The target is the putative catalytic core domain-containing MazG NTP pyrophosphohydrolase of Lacticaseibacillus paracasei, possibly just one domain of it: MNGKEFEALLDDVKNQLKTIRMYANTGDDGNAHGYEDDLYWFVMNAIREKNMTMEQAKQLINESFKARDIDFSHWYE

The starting binder is a 115-residue nanobody (VHH): QVQLQESGGGLVQAGGSLRLSCAASGSPVVGNSVTWYRQAPGKQREWVATMDMFGDLKYASSVEGRFTLSRDNAKNTVYLQMNSLKPEDTAVYYCNLERRGAEYWGQGTQVTVSS

The site is mostly helical. In the binder's CDR1 loop, P28 rests against target Y35. In CDR2, M53 and F54 cover target F42 and N45, while D56 forms a salt bridge with target K50. In CDR3, R99 and R100 both pair with target D38. Numbering is sequential along each chain and follows no antibody scheme.

All structures are predicted, and effects on binding are computed from them rather than measured. Each round modifies the best design so far and is compared with it.

## Round 1: Position 99

R99→H underperforms the starting design in silico by a wide margin. The arginine lies against target D38 and balances its charge. Histidine is shorter and mostly neutral, so it probably cannot sustain that salt bridge, although the variant has no reliable modelled placement to confirm this.

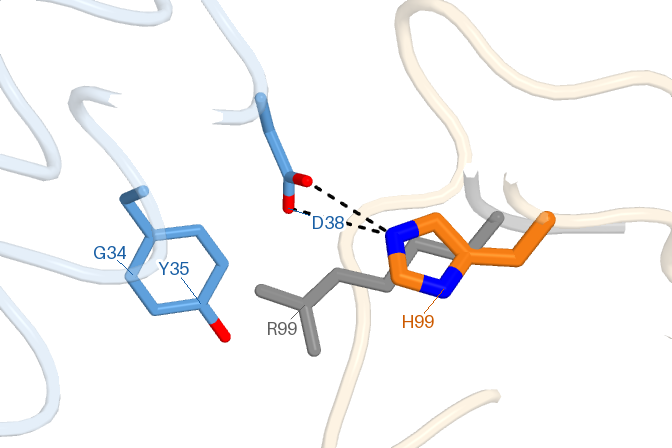
R99→H, with the old side chain in gray, the new one in orange, and target G34, Y35 and D38 in blue. Here and below, any dashes link polar atoms that lie close in one sampled model; only those that persist from model to model count as bonds in the text.

## Round 2: Position 54

With F54→W, the design underperforms in silico. This CDR2 phenylalanine spans target F42, N45, A46, E49 and K50. Tryptophan remains aromatic, but its larger ring system may fit that surface less well. Its own contacts cannot be assigned with confidence.

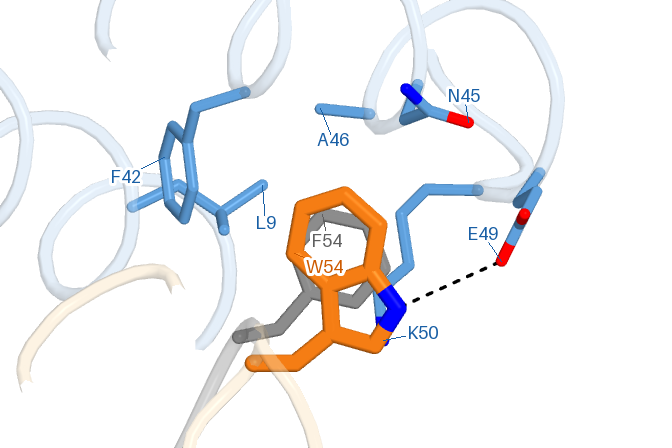
F54→W beside target L9, F42, N45, A46, E49 and K50.

## Round 3: Positions 56 and 101

The pair D56→N/G101→L underperforms in silico. Asparagine removes the charge that pairs with target K50, and leucine adds bulk where the CDR3 glycine only grazes target W41. The modelled complex is uncertain, and either substitution could be responsible.

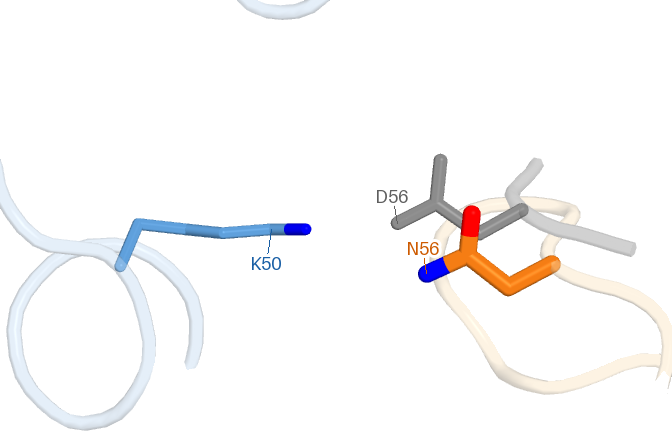
D56→N shown with target K50.

## Round 4: Position 100

R100→L underperforms heavily in silico. Besides its salt bridge to target D38, the arginine hydrogen-bonds to the backbone of target G34 and lies along D37 and W41. Leucine can offer only nonpolar contact, which plausibly explains why no dependable binding geometry emerges.

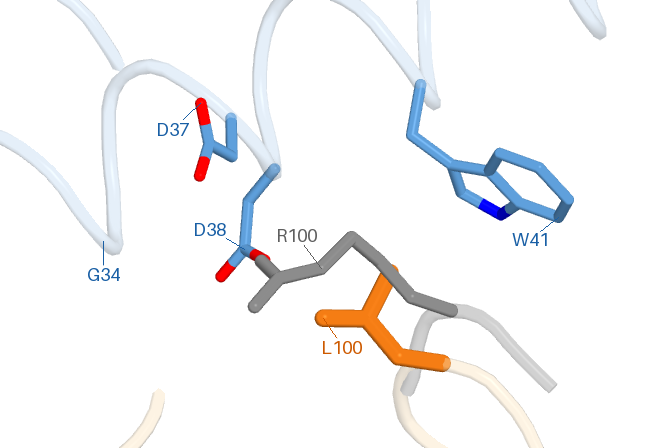
R100→L among target G34, D37, D38 and W41.

## Round 5: Positions 28, 53 and 100

In silico, P28→W/M53→H/R100→F greatly underperforms the starting design. It alters every CDR, at positions facing target Y35, F42 and D38 respectively, and the binder can no longer be placed reliably. Phenylalanine cannot reproduce the polar bonds of binder R100, but its share of the loss is not isolated.

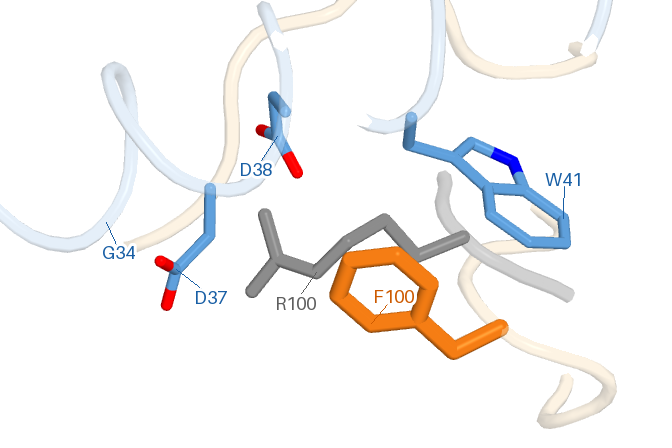
R100→F with target G34, D37, D38 and W41.

## Round 6: Positions 28, 53 and 57

P28→S/M53→I/L57→T also underperforms by a large margin in silico. Serine gives up the ring that meets target Y35, and isoleucine puts a branched side chain where flexible methionine meets target F42 and N45. Binder L57 has no consistent partner on the target. Disturbed packing is a reasonable guess, but there is no trustworthy structure to check.

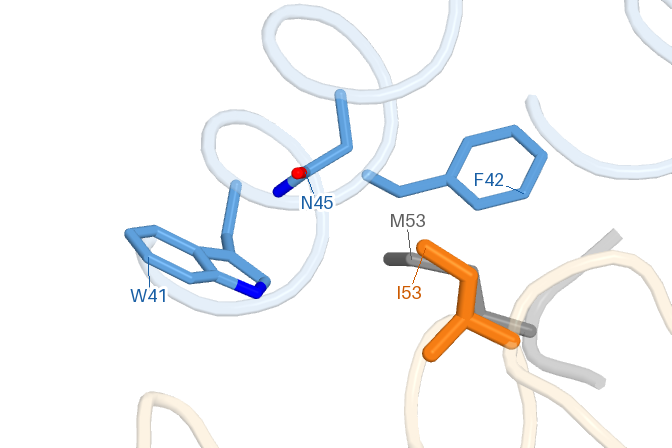
M53→I next to target W41, F42 and N45.

## Round 7: Position 54

The F54→V variant strongly underperforms in silico, and its position on the target is unresolved. Valine is hydrophobic but probably too small to span the surface from target F42 to K50. Together with round 2, this suggests that phenylalanine is well sized here, and that shrinking it costs more than enlarging it.

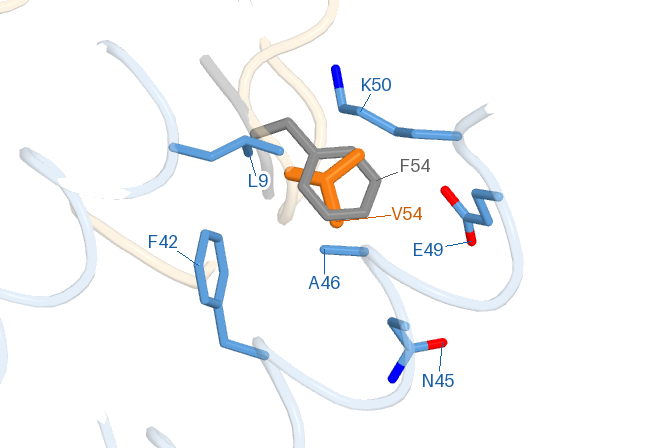
V54 from F54→V, shown with target L9, F42, N45, A46, E49 and K50.

## Round 8: Positions 27, 56 and 100

Combining S27→N/D56→E/R100→N gives a design that underperforms severely in silico. Binder S27 only brushes target Y35, and glutamate preserves the charge facing target K50. Given round 4, losing the arginine at target D38 is the likeliest cause, although the new contacts are uncertain and the substitutions are not separated.

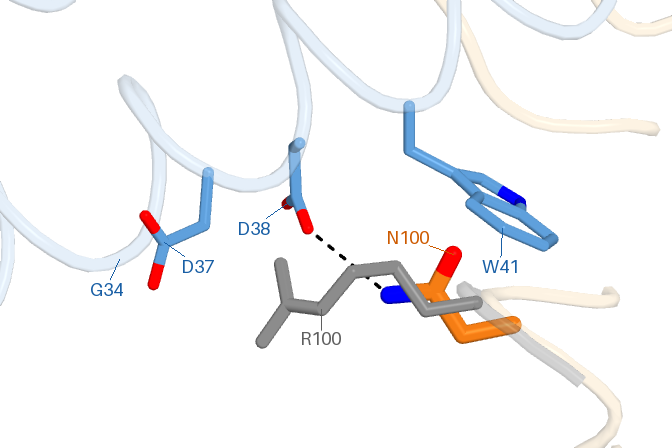
R100→N near target G34, D37, D38 and W41.

## Round 9: Position 101

G101→E underperforms in silico. Glutamate makes fuller contact with target W41 than glycine does, so the contacts alone do not explain the result. The loop may need glycine's backbone freedom, an idea also consistent with round 3.

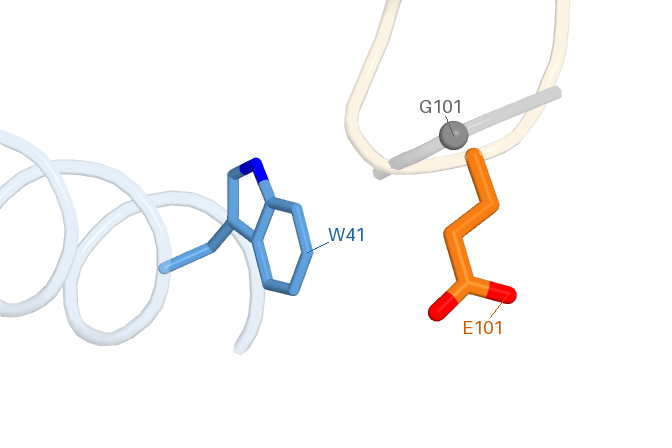
G101→E alongside target W41.

## Round 10: Positions 28, 56 and 103

P28→S/D56→N/E103→D underperforms sharply in silico, leaving no credible model of the complex. It removes both the proline against target Y35 and the charge opposite target K50, while binder E103 has no regular target contact to lose. The first two substitutions appear in earlier underperforming combinations, but neither is tested alone.

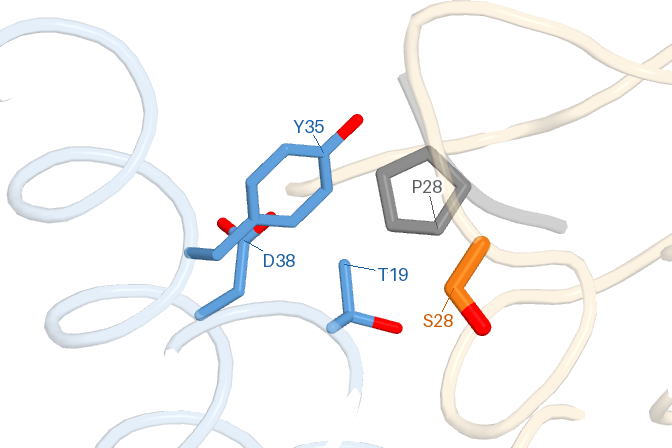
P28→S with target T19, Y35 and D38.

## Round 11: Position 28

P28→L outperforms the starting design in silico by a wide margin. Leucine keeps the contact with target Y35 and extends to target Q16 and T19. Elsewhere, binder V30 now touches target D12, and binder R71 forms a salt bridge with it. A longer nonpolar side chain, perhaps helped by the release of proline's backbone constraint, seems to let CDR1 settle onto more of the target. This becomes the best design so far.

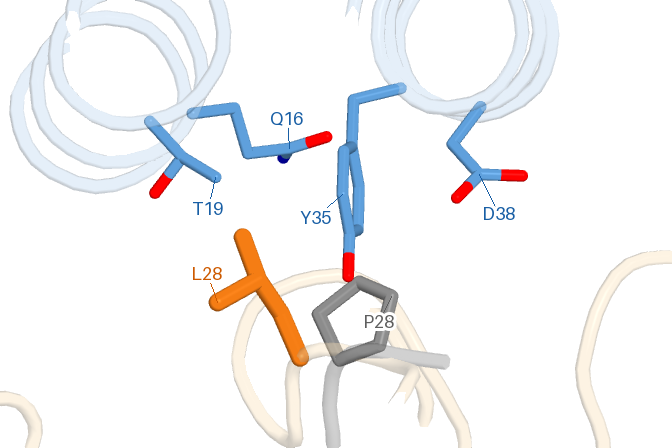
P28→L with target Q16, T19, Y35 and D38.

## Round 12: Positions 31 and 58

Adding G31→N/K58→E yields a design that outperforms the best so far in silico. Where glycine scarcely reaches target Q16 and F42, asparagine sits against both, while binder position 58 makes no lasting contact before or after. The contact of binder L28 with target Q16 is lost, as are those of binder V30 and R71 with target D12. Better filling at position 31 may outweigh these losses, though the charge reversal could also contribute. Both substitutions are carried forward.

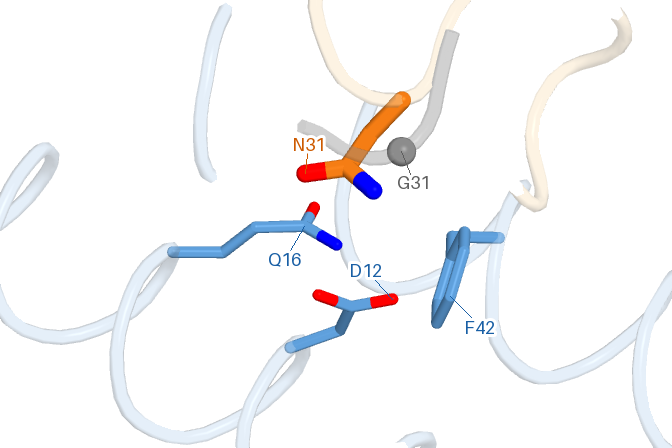
G31→N beside target D12, Q16 and F42.

## Round 13: Positions 32 and 57

N32→Q/L57→T roughly matches the best design so far in silico. The longer glutamine in CDR1 hydrogen-bonds to target D38, whereas asparagine has no stable partner. Neither residue at binder position 57 engages the target consistently. The new bond may add little, or threonine may offset it. Neither substitution is kept in this round.

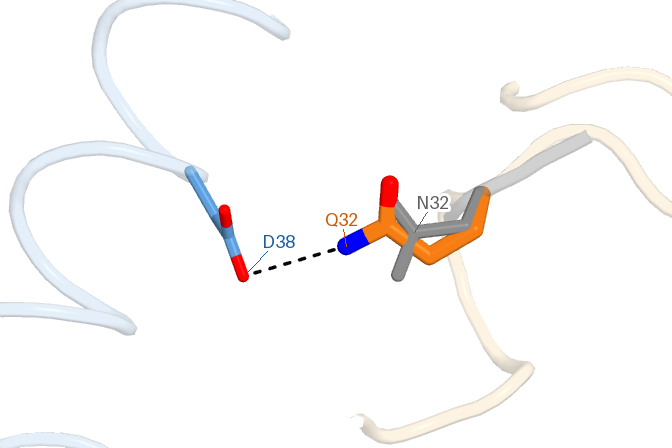
N32→Q shown with target D38.

## Round 14: Positions 32, 34 and 56

In silico, N32→Q/V34→I/D56→E outperforms the best design so far. Binder Q32 again gains a hydrogen bond to target D38, and binder E56 preserves the salt bridge to target K50. Binder position 34 has no persistent target contact with either side chain. Glutamate's extra reach or isoleucine's packing within the nanobody might explain the difference from round 13, as might retaining binder L57. All three substitutions are carried forward, with none individually credited.

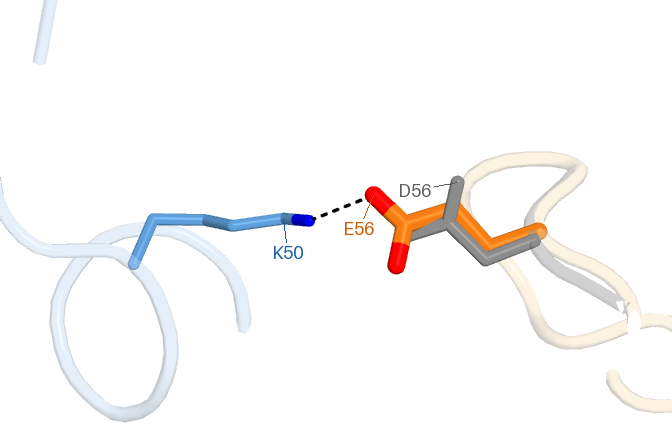
D56→E opposite target K50.

## Round 15: Positions 27, 99 and 100

S27→A/R99→E/R100→M greatly underperforms the best design so far in silico. Alanine, like serine, just skims target Y35. Binder E99, however, places a negative charge beside target D38. Binder M100 still touches target D37 and W41, but loses the salt bridge to D38 and the hydrogen bond to G34. Replacing attraction with repulsion probably drives the loss, and the variant is dropped.

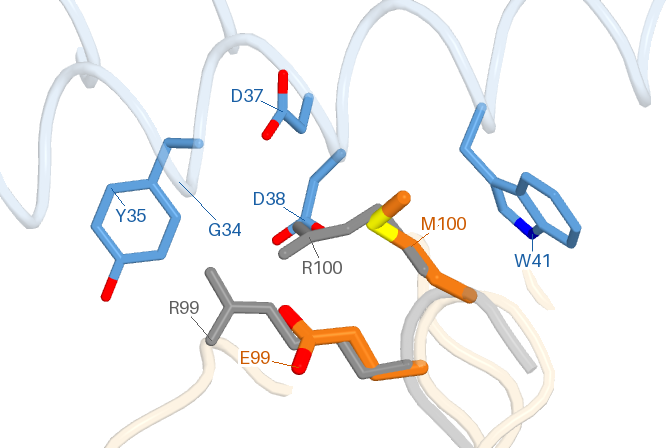
R99→E/R100→M among target G34, Y35, D37, D38 and W41.

## Round 16: Position 53

With M53→F alone, the design underperforms heavily in silico. Methionine nestles against target F42 and N45, whereas phenylalanine makes only glancing contact despite its greater size. A rigid ring apparently cannot follow this surface as a flexible chain can, so methionine stays.

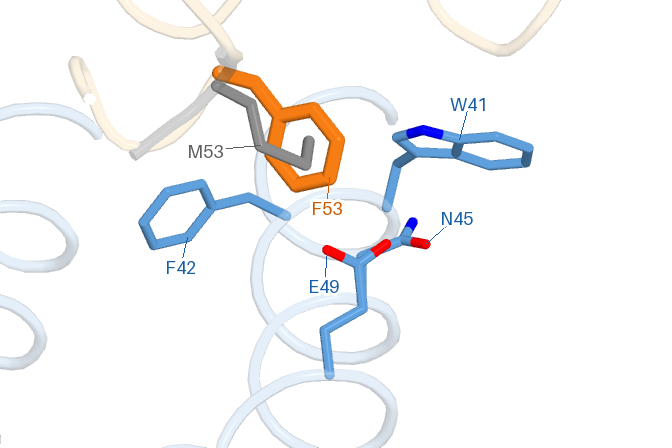
M53→F next to target W41, F42, N45 and E49.

## The resulting design

The overall best comes from round 14. It carries P28→L/G31→N/N32→Q/V34→I/D56→E/K58→E, far outperforms the starting design in silico, and has a confidently predicted interface.

Its sequence is: QVQLQESGGGLVQAGGSLRLSCAASGSLVVNQSITWYRQAPGKQREWVATMDMFGELEYASSVEGRFTLSRDNAKNTVYLQMNSLKPEDTAVYYCNLERRGAEYWGQGTQVTVSS

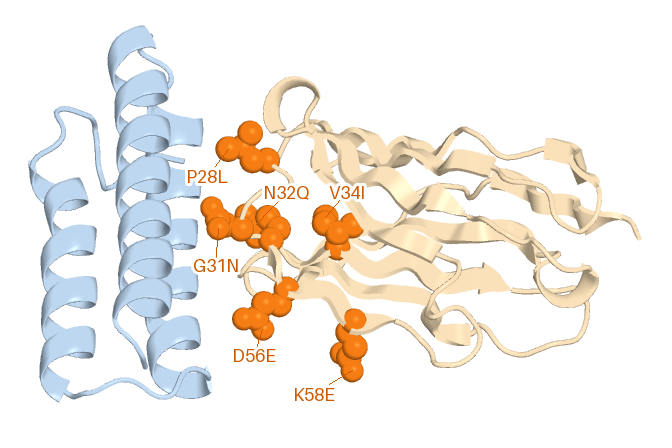
The whole final complex, with the target in pale blue, the binder in pale orange, and side chains that differ from the start as orange spheres.

## What the target favors

The predictions favor long, positively charged side chains at binder positions 99 and 100, where arginines pair with target D38 and R100 also reaches target G34, D37 and W41. In CDR2, they favor flexible M53 and aromatic F54 over target F42 and N45, with F54 extending to target L9, A46 and K50 in the final model. An acidic residue at binder position 56 complements target K50.

In CDR1, the clearest predicted gain comes from leucine at position 28, which in the final model lies against target Y35 and makes a backbone hydrogen bond with it. The favored design also has amides nearby: binder N31 hydrogen-bonds to target D12 and Q16, and binder Q32 to target D38, although neither is tested alone.

The predictions argue against removing or reversing the binder's positive charges at 99 and 100, resizing F54, putting a rigid ring at 53, or replacing G101 with glutamate. They favor keeping the chemistry of the CDR2 and CDR3 contacts while extending the reach of CDR1.